This site asks an antibody to reach hydrophobic side chains scattered among charged ones. Its helices and loops are rich in lysine and arginine but also carry aspartates, so a charge that suits one spot may be repelled at the next. The target is the splicing factor PWI from Botryosphaeriaceae, possibly a single domain of it. Every structure and binding effect here is computed, and none has been measured.

Target: MKLLKSTKFPPEFEEKVDTTKVQMDIMKKWIATKIQQILENDDDMVVDFVYNLLDGERYPDPKKLQIALGGFLHEDAPRFVKEFWSLCLSAQSNKDTLGVPRELLEMKKDEMKQDKVRRIHPV

Starting antibody Fv: VH: EVQLVESGGGLVQPGGSLRLSCAASGFTIDDYTIHWVRQAPGKGLEWVASIDLIIDETSYADSVKGRFTISADTSKNTAYLQMNSLRAEDTAVYYCARQSLAFDDDDFWLKILQYWGQGTLVTVSS VL: DIQMTQSPSSLSASVGDRVTITCRASQSISNALAWYQQKPGKAPKLLIYSASFLYSGVPSRFSGSRSGTDFTLTISSLQPEDFATYYCQQALSLPLTFGQGTKVEIK

Predicted starting complex, target first:
Amino acid sequence: MKLLKSTKFPPEFEEKVDTTKVQMDIMKKWIATKIQQILENDDDMVVDFVYNLLDGERYPDPKKLQIALGGFLHEDAPRFVKEFWSLCLSAQSNKDTLGVPRELLEMKKDEMKQDKVRRIHPV
Amino acid sequence: EVQLVESGGGLVQPGGSLRLSCAASGFTIDDYTIHWVRQAPGKGLEWVASIDLIIDETSYADSVKGRFTISADTSKNTAYLQMNSLRAEDTAVYYCARQSLAFDDDDFWLKILQYWGQGTLVTVSS
Amino acid sequence: DIQMTQSPSSLSASVGDRVTITCRASQSISNALAWYQQKPGKAPKLLIYSASFLYSGVPSRFSGSRSGTDFTLTISSLQPEDFATYYCQQALSLPLTFGQGTKVEIK
Repeated sequence: MKLLKSTKFPPEFEEKVDTTKVQMDIMKKWIATKIQQILENDDDMVVDFVYNLLDGERYPDPKKLQIALGGFLHEDAPRFVKEFWSLCLSAQSNKDTLGVPRELLEMKKDEMKQDKVRRIHPV
Repeated sequence: EVQLVESGGGLVQPGGSLRLSCAASGFTIDDYTIHWVRQAPGKGLEWVASIDLIIDETSYADSVKGRFTISADTSKNTAYLQMNSLRAEDTAVYYCARQSLAFDDDDFWLKILQYWGQGTLVTVSS
Repeated sequence: DIQMTQSPSSLSASVGDRVTITCRASQSISNALAWYQQKPGKAPKLLIYSASFLYSGVPSRFSGSRSGTDFTLTISSLQPEDFATYYCQQALSLPLTFGQGTKVEIK
């Protein structure tokens, strides 16, 4: 509570995310990948901690999430939660992607195009 | 805003040909997969063909392979279904549908049909 | 090919009733399942995607669930406008396959 009041947060943390409009299984996969990159290991302890904070929360609180992750991610926690929240907001507002963040969708489309080029020109 | 409009249906004799059109508006077809789905009178839905315009790949139901050809003209934002060697069992309302841009947590594309046209009736009868 | 077995083929219910429609896949499709509503003379409309997600503009009385290869569409309190035929569709692989449909009639 004390740290919550003394920390400045991005303005997008004031926007609510309804997790029934977001493919949270996709977000959990992104969380695992991102945390493993930050920590430079594949230990699931911090990943499972984040999953437990999100489980059962229809309207999660990104401010509390950032503070809770401070002990594990340190200076990377604000950037991680800001990116996570931005992806969630993108996912819930986009009718075309059915709860998938557009940013992740565009990366997937690029991978498909590159895979086709590699398949046509394998040598 | 997103709309699909089918046209080109009608009455045709067995062995004849028809070309269906699916005119798209509110999006560009270049970035999507377009499907044809048919429904015989009083029957359920049957997938017929698809064209994935991201990677330029086509697929067909076994019942229509060799007889039907799906194509697209991106300059007209329109998909087509050329139907040759028509049979009585091809009698149906033909819908075009746009696939969603969704994937699952195993990175498989979800082939969910998000937008549908109104349908065009094809009747194959002597 | 993945077969979708839908039941019942028809049902009759009163306004306010809870209605349940089931669909079974012949093999695992994970959550790659959609539900559609079709009214006479109209194209199908998407209701539920990824087994349990409510499509934009669909009333909250509609819900979907999964247990293994068994999928359920539920209407918690049937309304007069819910008279329609409902189809499940596996969305994993080609050929796309649909259940045979469930006609819901309101008494």

The prefixes H: and L: mark the antibody's heavy and light chains, each numbered sequentially, and unprefixed residues belong to the target. Each variant is built on and compared with the reference, the best design so far.

For glycine in place of H:Asp52, glutamate in place of H:Gln99, serine in place of H:Asp104 and tyrosine in place of L:Leu92, the predicted change in binding is an increase. This variant becomes the reference, although its contacts hardly explain why. H:52 stops brushing Met112, H:104 still grazes Ile26, and the other two make no steady contact. In CDR-H3, H:Asp107 switches its salt bridge from Lys29 to Lys108.

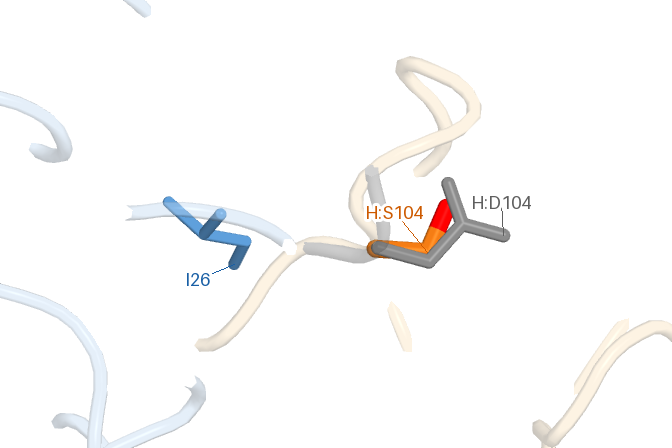
Serine in place of H:Asp104 near Ile26, with the old side chain gray, the new one orange and target residues blue. In every panel, a dashed line is a polar contact in that particular model; some don't hold up in repeat predictions, and the text doesn't count them.

As I read the prediction, arginine in place of both H:Ile55 and H:Glu57, with leucine in place of L:Ser50, makes little difference to binding. The reference stays. Both CDR-H2 arginines sit near the like-charged Arg119, formerly H:Glu57's salt-bridge partner, and H:55 loses Lys116. L:50 trades its hydrogen bond to Gln23 for packing. The apparent costs go unexplained by so level an outcome.

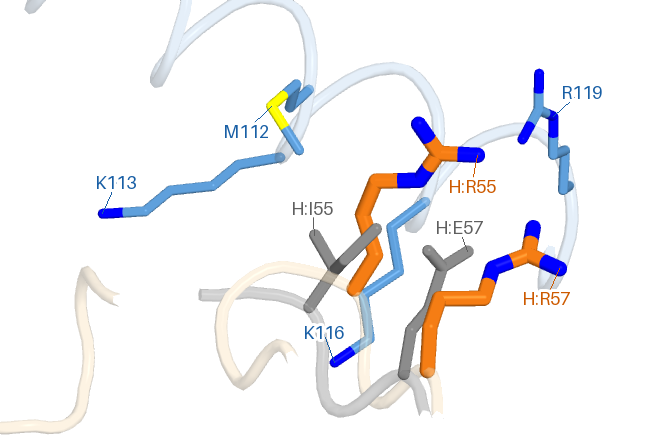
Arginines in place of H:Ile55 and H:Glu57, with Met112, Lys116 and Arg119.

With aspartate in place of H:Tyr32, threonine in place of H:Ile55 and proline in place of H:Lys111, the modelled hold on the target tightens. All three carry forward. H:32, in CDR-H1, loses its hydrogen bond to Asp96, but H:Thr55 adds Val117 and Arg118 to its packing on Met112 and Lys116. H:Pro111 brushes Arg118, which H:Thr33 now hydrogen-bonds. Shedding a positive charge may ease this basic loop's approach.

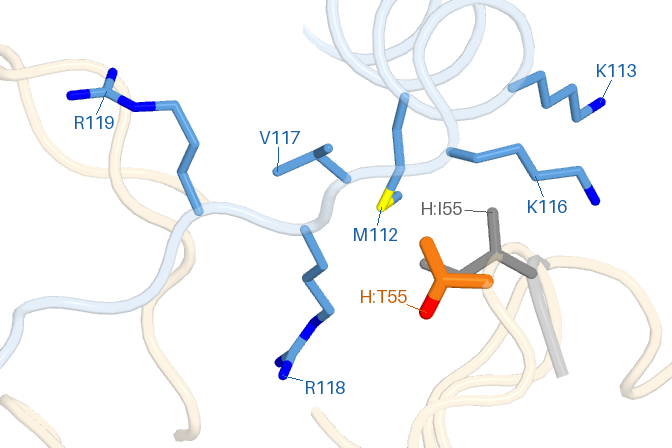
Threonine in place of H:Ile55, with Met112, Lys116, Val117 and Arg118.

Predicted binding, given proline in place of H:Asp106 and leucine in place of H:Ile112, drops. The reference stands. H:106 exchanges a backbone hydrogen bond to Arg119 for one to Lys108 and leans on Lys29, while H:Asp107 loses its salt bridge. H:Leu112 only skims Leu98, where isoleucine packs, suggesting that branching matters here.

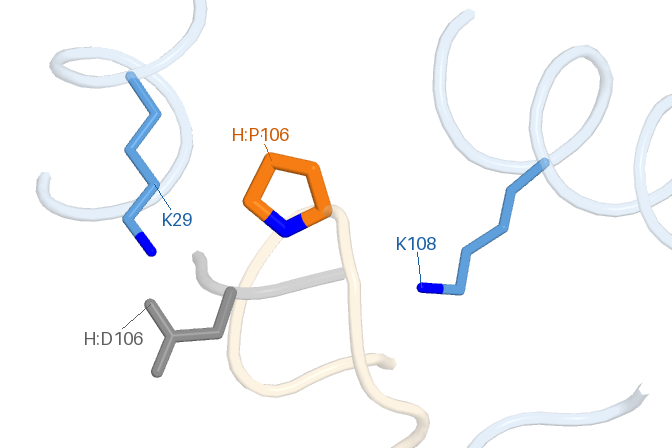
Proline in place of H:Asp106 near Lys29 and Lys108, with the old binder laid onto the new pose.

For lysine in place of H:Leu101, valine in place of H:Phe108 and arginine in place of L:Tyr92, the model reports impaired binding. None is kept. H:Lys101 retains Leu105 but brings a positive charge near Lys109. H:Val108 loses phenylalanine's packing from Arg119 to Pro122, and L:Arg92, in CDR-L3, loses His121. That tail of the target seems to suit broad rings.

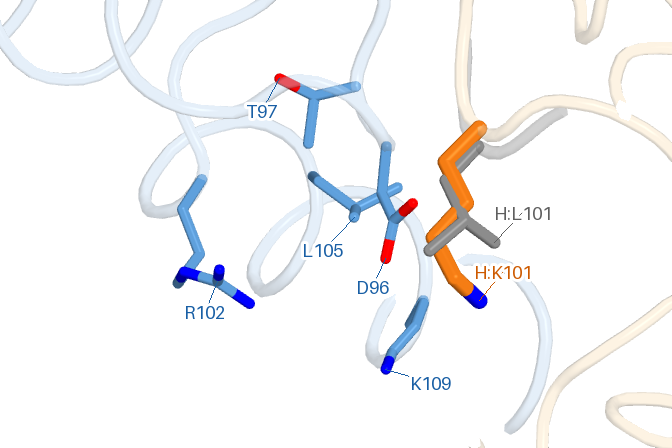
Lysine in place of H:Leu101, with Asp96, Leu105 and Lys109.

What histidine in place of H:Arg98, glutamine in place of H:Phe108 and tryptophan in place of L:Tyr49 do to predicted binding is weaken it greatly. The reference remains. H:98 loses its faint touch on Asp96. H:Gln108 hydrogen-bonds to the tail's backbone but gives up Pro122. In the framework, L:Trp49 keeps Leu98 and adds Gln23, yet loses tyrosine's hydrogen bond to Gly99. New polar contacts need not repay what is lost.

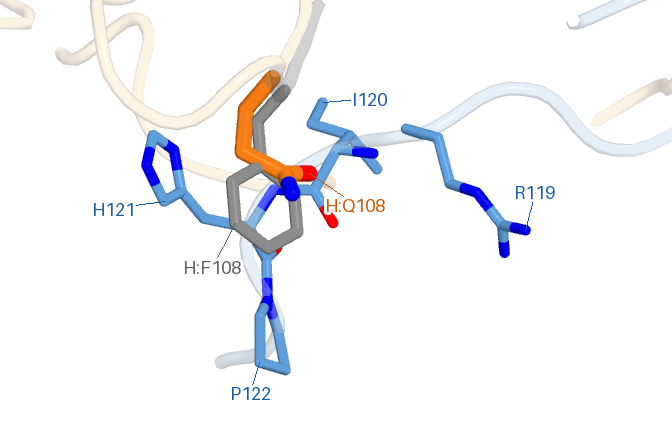
Glutamine in place of H:Phe108, with Arg119, Ile120, His121 and Pro122.

For alanine in place of H:Asp105 and phenylalanine in place of H:Leu110, the computed change in binding is an increase. This is the new reference. H:Asp105 lies close to Asp25, acid against acid, whereas alanine hydrogen-bonds to it through the backbone. Relieved repulsion is a plausible cause, since H:110 merely shifts a glancing contact from His121 to Ile120. H:Asp32 also gains a salt bridge to Lys109.

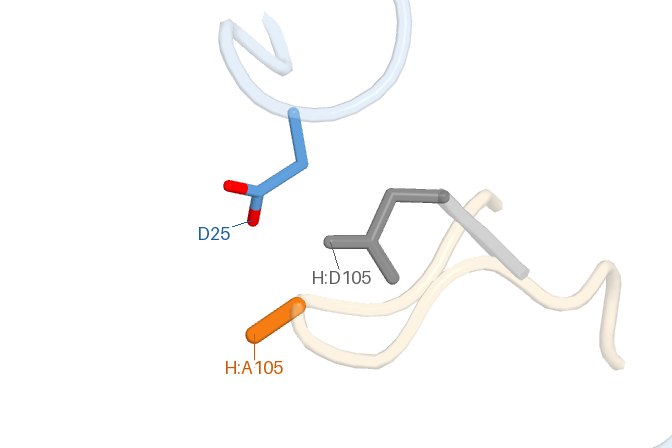
Alanine in place of H:Asp105 beside Asp25, with the old binder laid onto the new pose.

By my reading of the model, tyrosine in place of H:Trp109 with valine in place of H:Pro111 is a loss for binding. Both are discarded. Tryptophan spans Ile26, Val100, Leu105, Lys108 and Ile120, while the smaller tyrosine moves to Met112, Arg118 and Arg119. H:111 packs against Ile120 either way, so the vacated hydrophobic patch is the likelier cause.

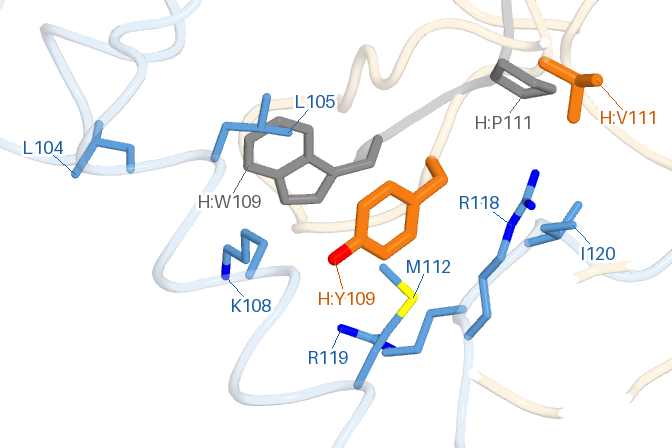
Tyrosine in place of H:Trp109 and valine in place of H:Pro111, with Leu105, Lys108, Met112, Arg118, Arg119 and Ile120.

With isoleucine in place of H:Phe103, glutamate in place of H:Phe108 and leucine in place of L:Tyr92, the predicted hold loosens sharply. The reference is unchanged. H:Ile103 keeps Ile26 and reaches Gln23 but loses Asp25 and Lys29. The other two lose all steady contact, leaving His121 and Pro122 without either aromatic partner.

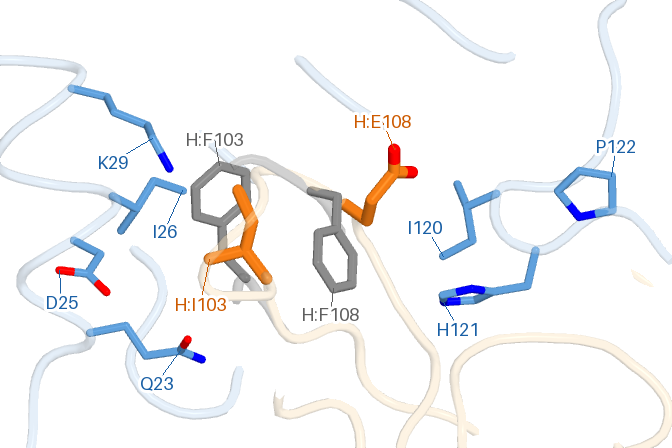
Isoleucine in place of H:Phe103 and glutamate in place of H:Phe108, with Asp25, Ile26, Lys29, His121 and Pro122.

Modelled binding, given tyrosine in place of H:Asp32, aspartate in place of H:Gly52 and leucine in place of L:Phe53, rises. This variant, which restores two starting residues, becomes the reference. H:Asp52 now forms a salt bridge with Arg118, a partner it lacks in the starting design. H:Tyr32 gives up the bridge to Lys109, while H:Arg98 gains one to Asp96. In CDR-L2, L:Leu53 keeps Gln23 but releases Thr20 and Val22. The new bridges may outweigh these losses.

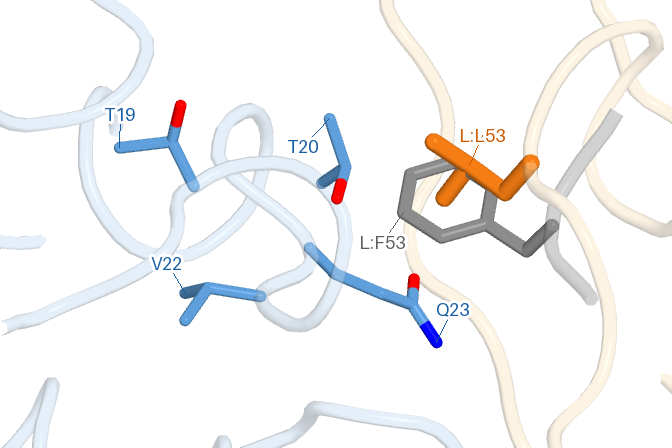
Leucine in place of L:Phe53, with Thr20, Val22 and Gln23.

For leucine in place of H:Phe103 and arginine in place of L:Ser93, the model reports severely impaired binding. Neither is kept. H:Leu103 retains Ile26 and reaches Val100 but leaves Asp25 and Lys29, and both H:Ala105 and L:Asn31 lose hydrogen bonds to Asp25. L:Arg93 only grazes Pro122, against which serine packs. Either mutation could be responsible.

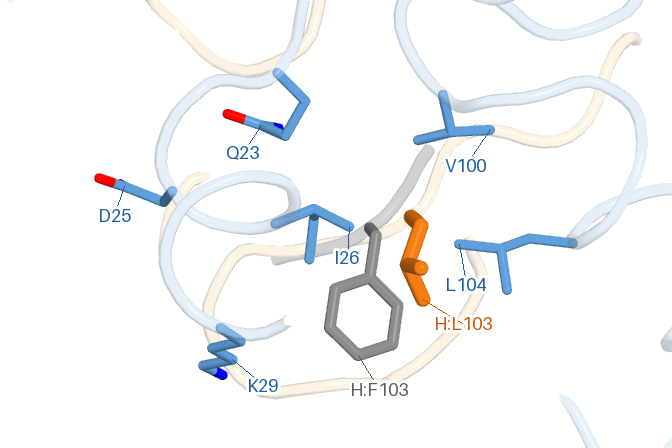
Leucine in place of H:Phe103, with Asp25, Ile26, Lys29 and Val100.

What glycine in place of H:Asp52, leucine in place of H:Ile54, tyrosine in place of H:Phe103 and lysine in place of H:Tyr115 do to computed binding is weaken it. The reference holds. H:Tyr103 preserves phenylalanine's contacts, so the cost probably lies elsewhere: H:52 loses its bridge to Arg118, H:54 loses Met112 and Lys116, and H:115 loses its hydrogen bond to Asp96.

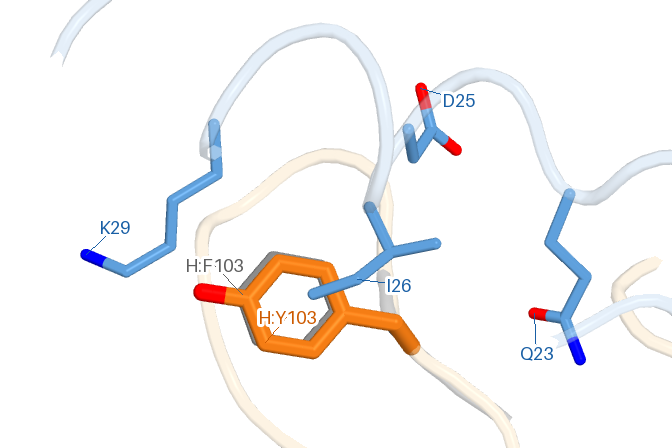
Tyrosine in place of H:Phe103, with Gln23, Asp25, Ile26 and Lys29.

For aspartate in place of H:Ala105 and tyrosine in place of H:Trp109, the predicted change in binding is a large decrease. Both are dropped. H:105 moves its backbone hydrogen bond from Asp25 to Lys29, perhaps avoiding the like charge. Tyrosine again abandons Ile26, Val100 and Ile120 for Met112, Arg118 and Arg119, suggesting that the larger indole suits this position.

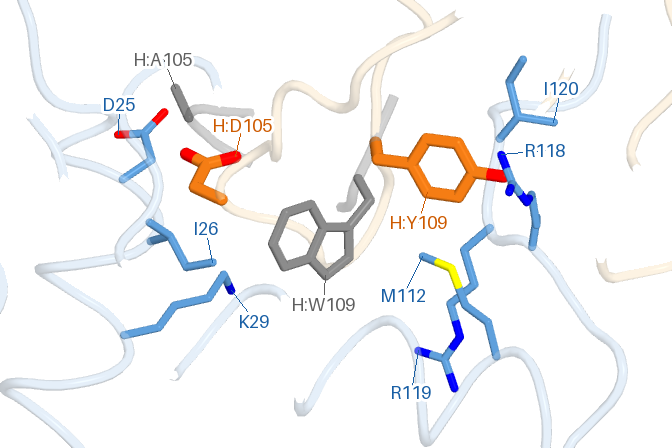
Tyrosine in place of H:Trp109 and aspartate in place of H:Ala105, with Asp25, Ile26, Lys29, Arg118 and Ile120.

As I read the computation, tyrosine in place of H:Leu101, methionine in place of H:Tyr115 and phenylalanine in place of L:Tyr92 amount to a heavy loss for binding. The reference stays. H:Tyr101 keeps Leu105 but trades Ile120 for Thr97 and Lys109. H:Met115 has no hydroxyl to offer Asp96, and L:Phe92 holds His121 but not Pro122.

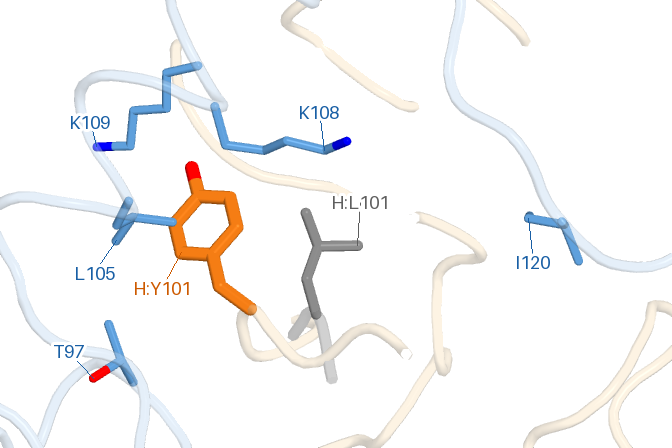
Tyrosine in place of H:Leu101, with Thr97, Leu105, Lys109 and Ile120.

With proline in place of H:Asp52 and leucine in place of H:Phe103, the expected hold loosens greatly. Neither carries forward. Proline cannot form the salt bridge to Arg118, and H:Thr33 stops packing there too. H:Leu103 keeps Ile26 and Lys29 this time, but again misses Asp25.

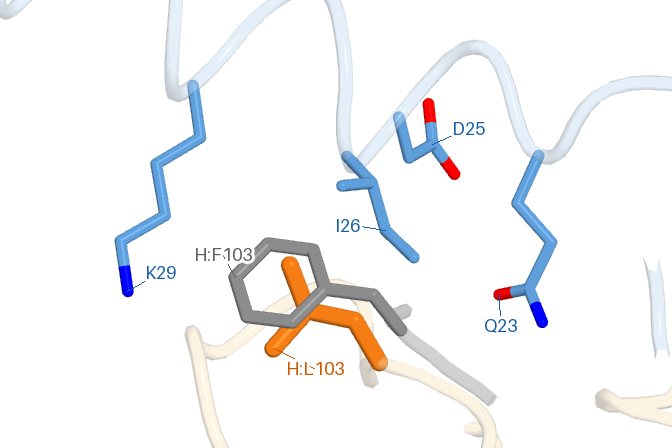
Leucine in place of H:Phe103, with Gln23, Asp25, Ile26 and Lys29.

Predicted binding, given threonine in place of H:Arg98, phenylalanine in place of H:Leu101, tyrosine in place of H:Phe103 and tryptophan in place of H:Tyr115, drops steeply. The reference stands. Asp96 loses both its salt bridge and its hydrogen bond, though H:Trp115 packs against it. H:Phe101 leaves Ile120, as tyrosine does, and H:Tyr103 slides from Asp25 and Lys29 toward Val100 and Lys108.

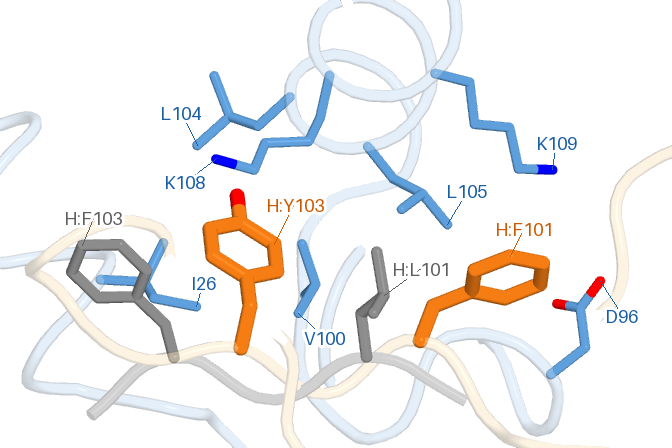
Phenylalanine in place of H:Leu101 and tyrosine in place of H:Phe103, with Ile26, Val100, Leu105, Lys108 and Lys109.

The best design overall is the variant that restores H:Tyr32 and H:Asp52 and introduces L:Leu53. It also carries H:Thr55, H:Glu99, H:Ser104, H:Ala105, H:Phe110, H:Pro111 and L:Tyr92. It is predicted to bind far better than the starting antibody, with a confidently modelled interface.

Final design: VH: EVQLVESGGGLVQPGGSLRLSCAASGFTIDDYTIHWVRQAPGKGLEWVASIDLITDETSYADSVKGRFTISADTSKNTAYLQMNSLRAEDTAVYYCARESLAFSADDFWFPILQYWGQGTLVTVSS VL: DIQMTQSPSSLSASVGDRVTITCRASQSISNALAWYQQKPGKAPKLLIYSASLLYSGVPSRFSGSRSGTDFTLTISSLQPEDFATYYCQQAYSLPLTFGQGTKVEIK

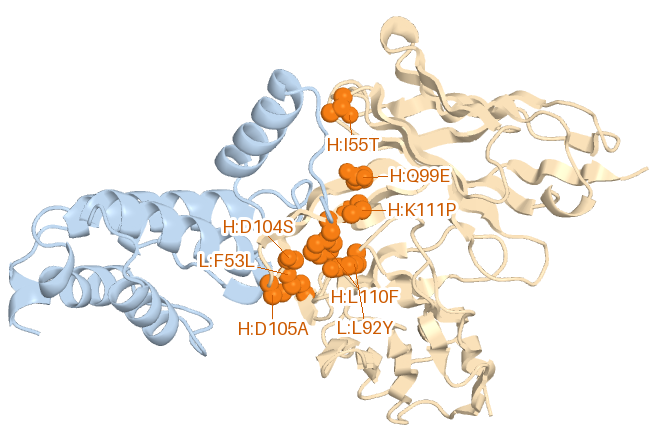
The final complex, with the target pale blue, the binder pale orange and side chains that differ from the start as orange spheres.

Because the mutations come in groups, each single preference is an inference. The predictions favor a hydrophobic CDR-H3 center: tryptophan at H:109 over Ile26, Val100 and Ile120, phenylalanine at H:103 along the helix from Asp25 to Lys29, and leucine at H:101 between Leu105 and Ile120. They favor aromatic rings at H:108 and L:92 against the His121 end of the tail, and H:Ile112 and L:Tyr49 against Leu98.

Around that center, they favor charges with specific partners. H:Asp52 and H:Glu99 pair with Arg118, which H:Thr55 packs against, while H:Arg98 and the hydroxyl of H:Tyr115 meet Asp96. Beside Asp25, H:105 is best left small and neutral. The predictions argue against like charges at H:101 and H:105, aliphatic replacements for H:Phe103, shrinking H:Trp109, rings at H:101, and taking away the partners of Arg118 or Asp96.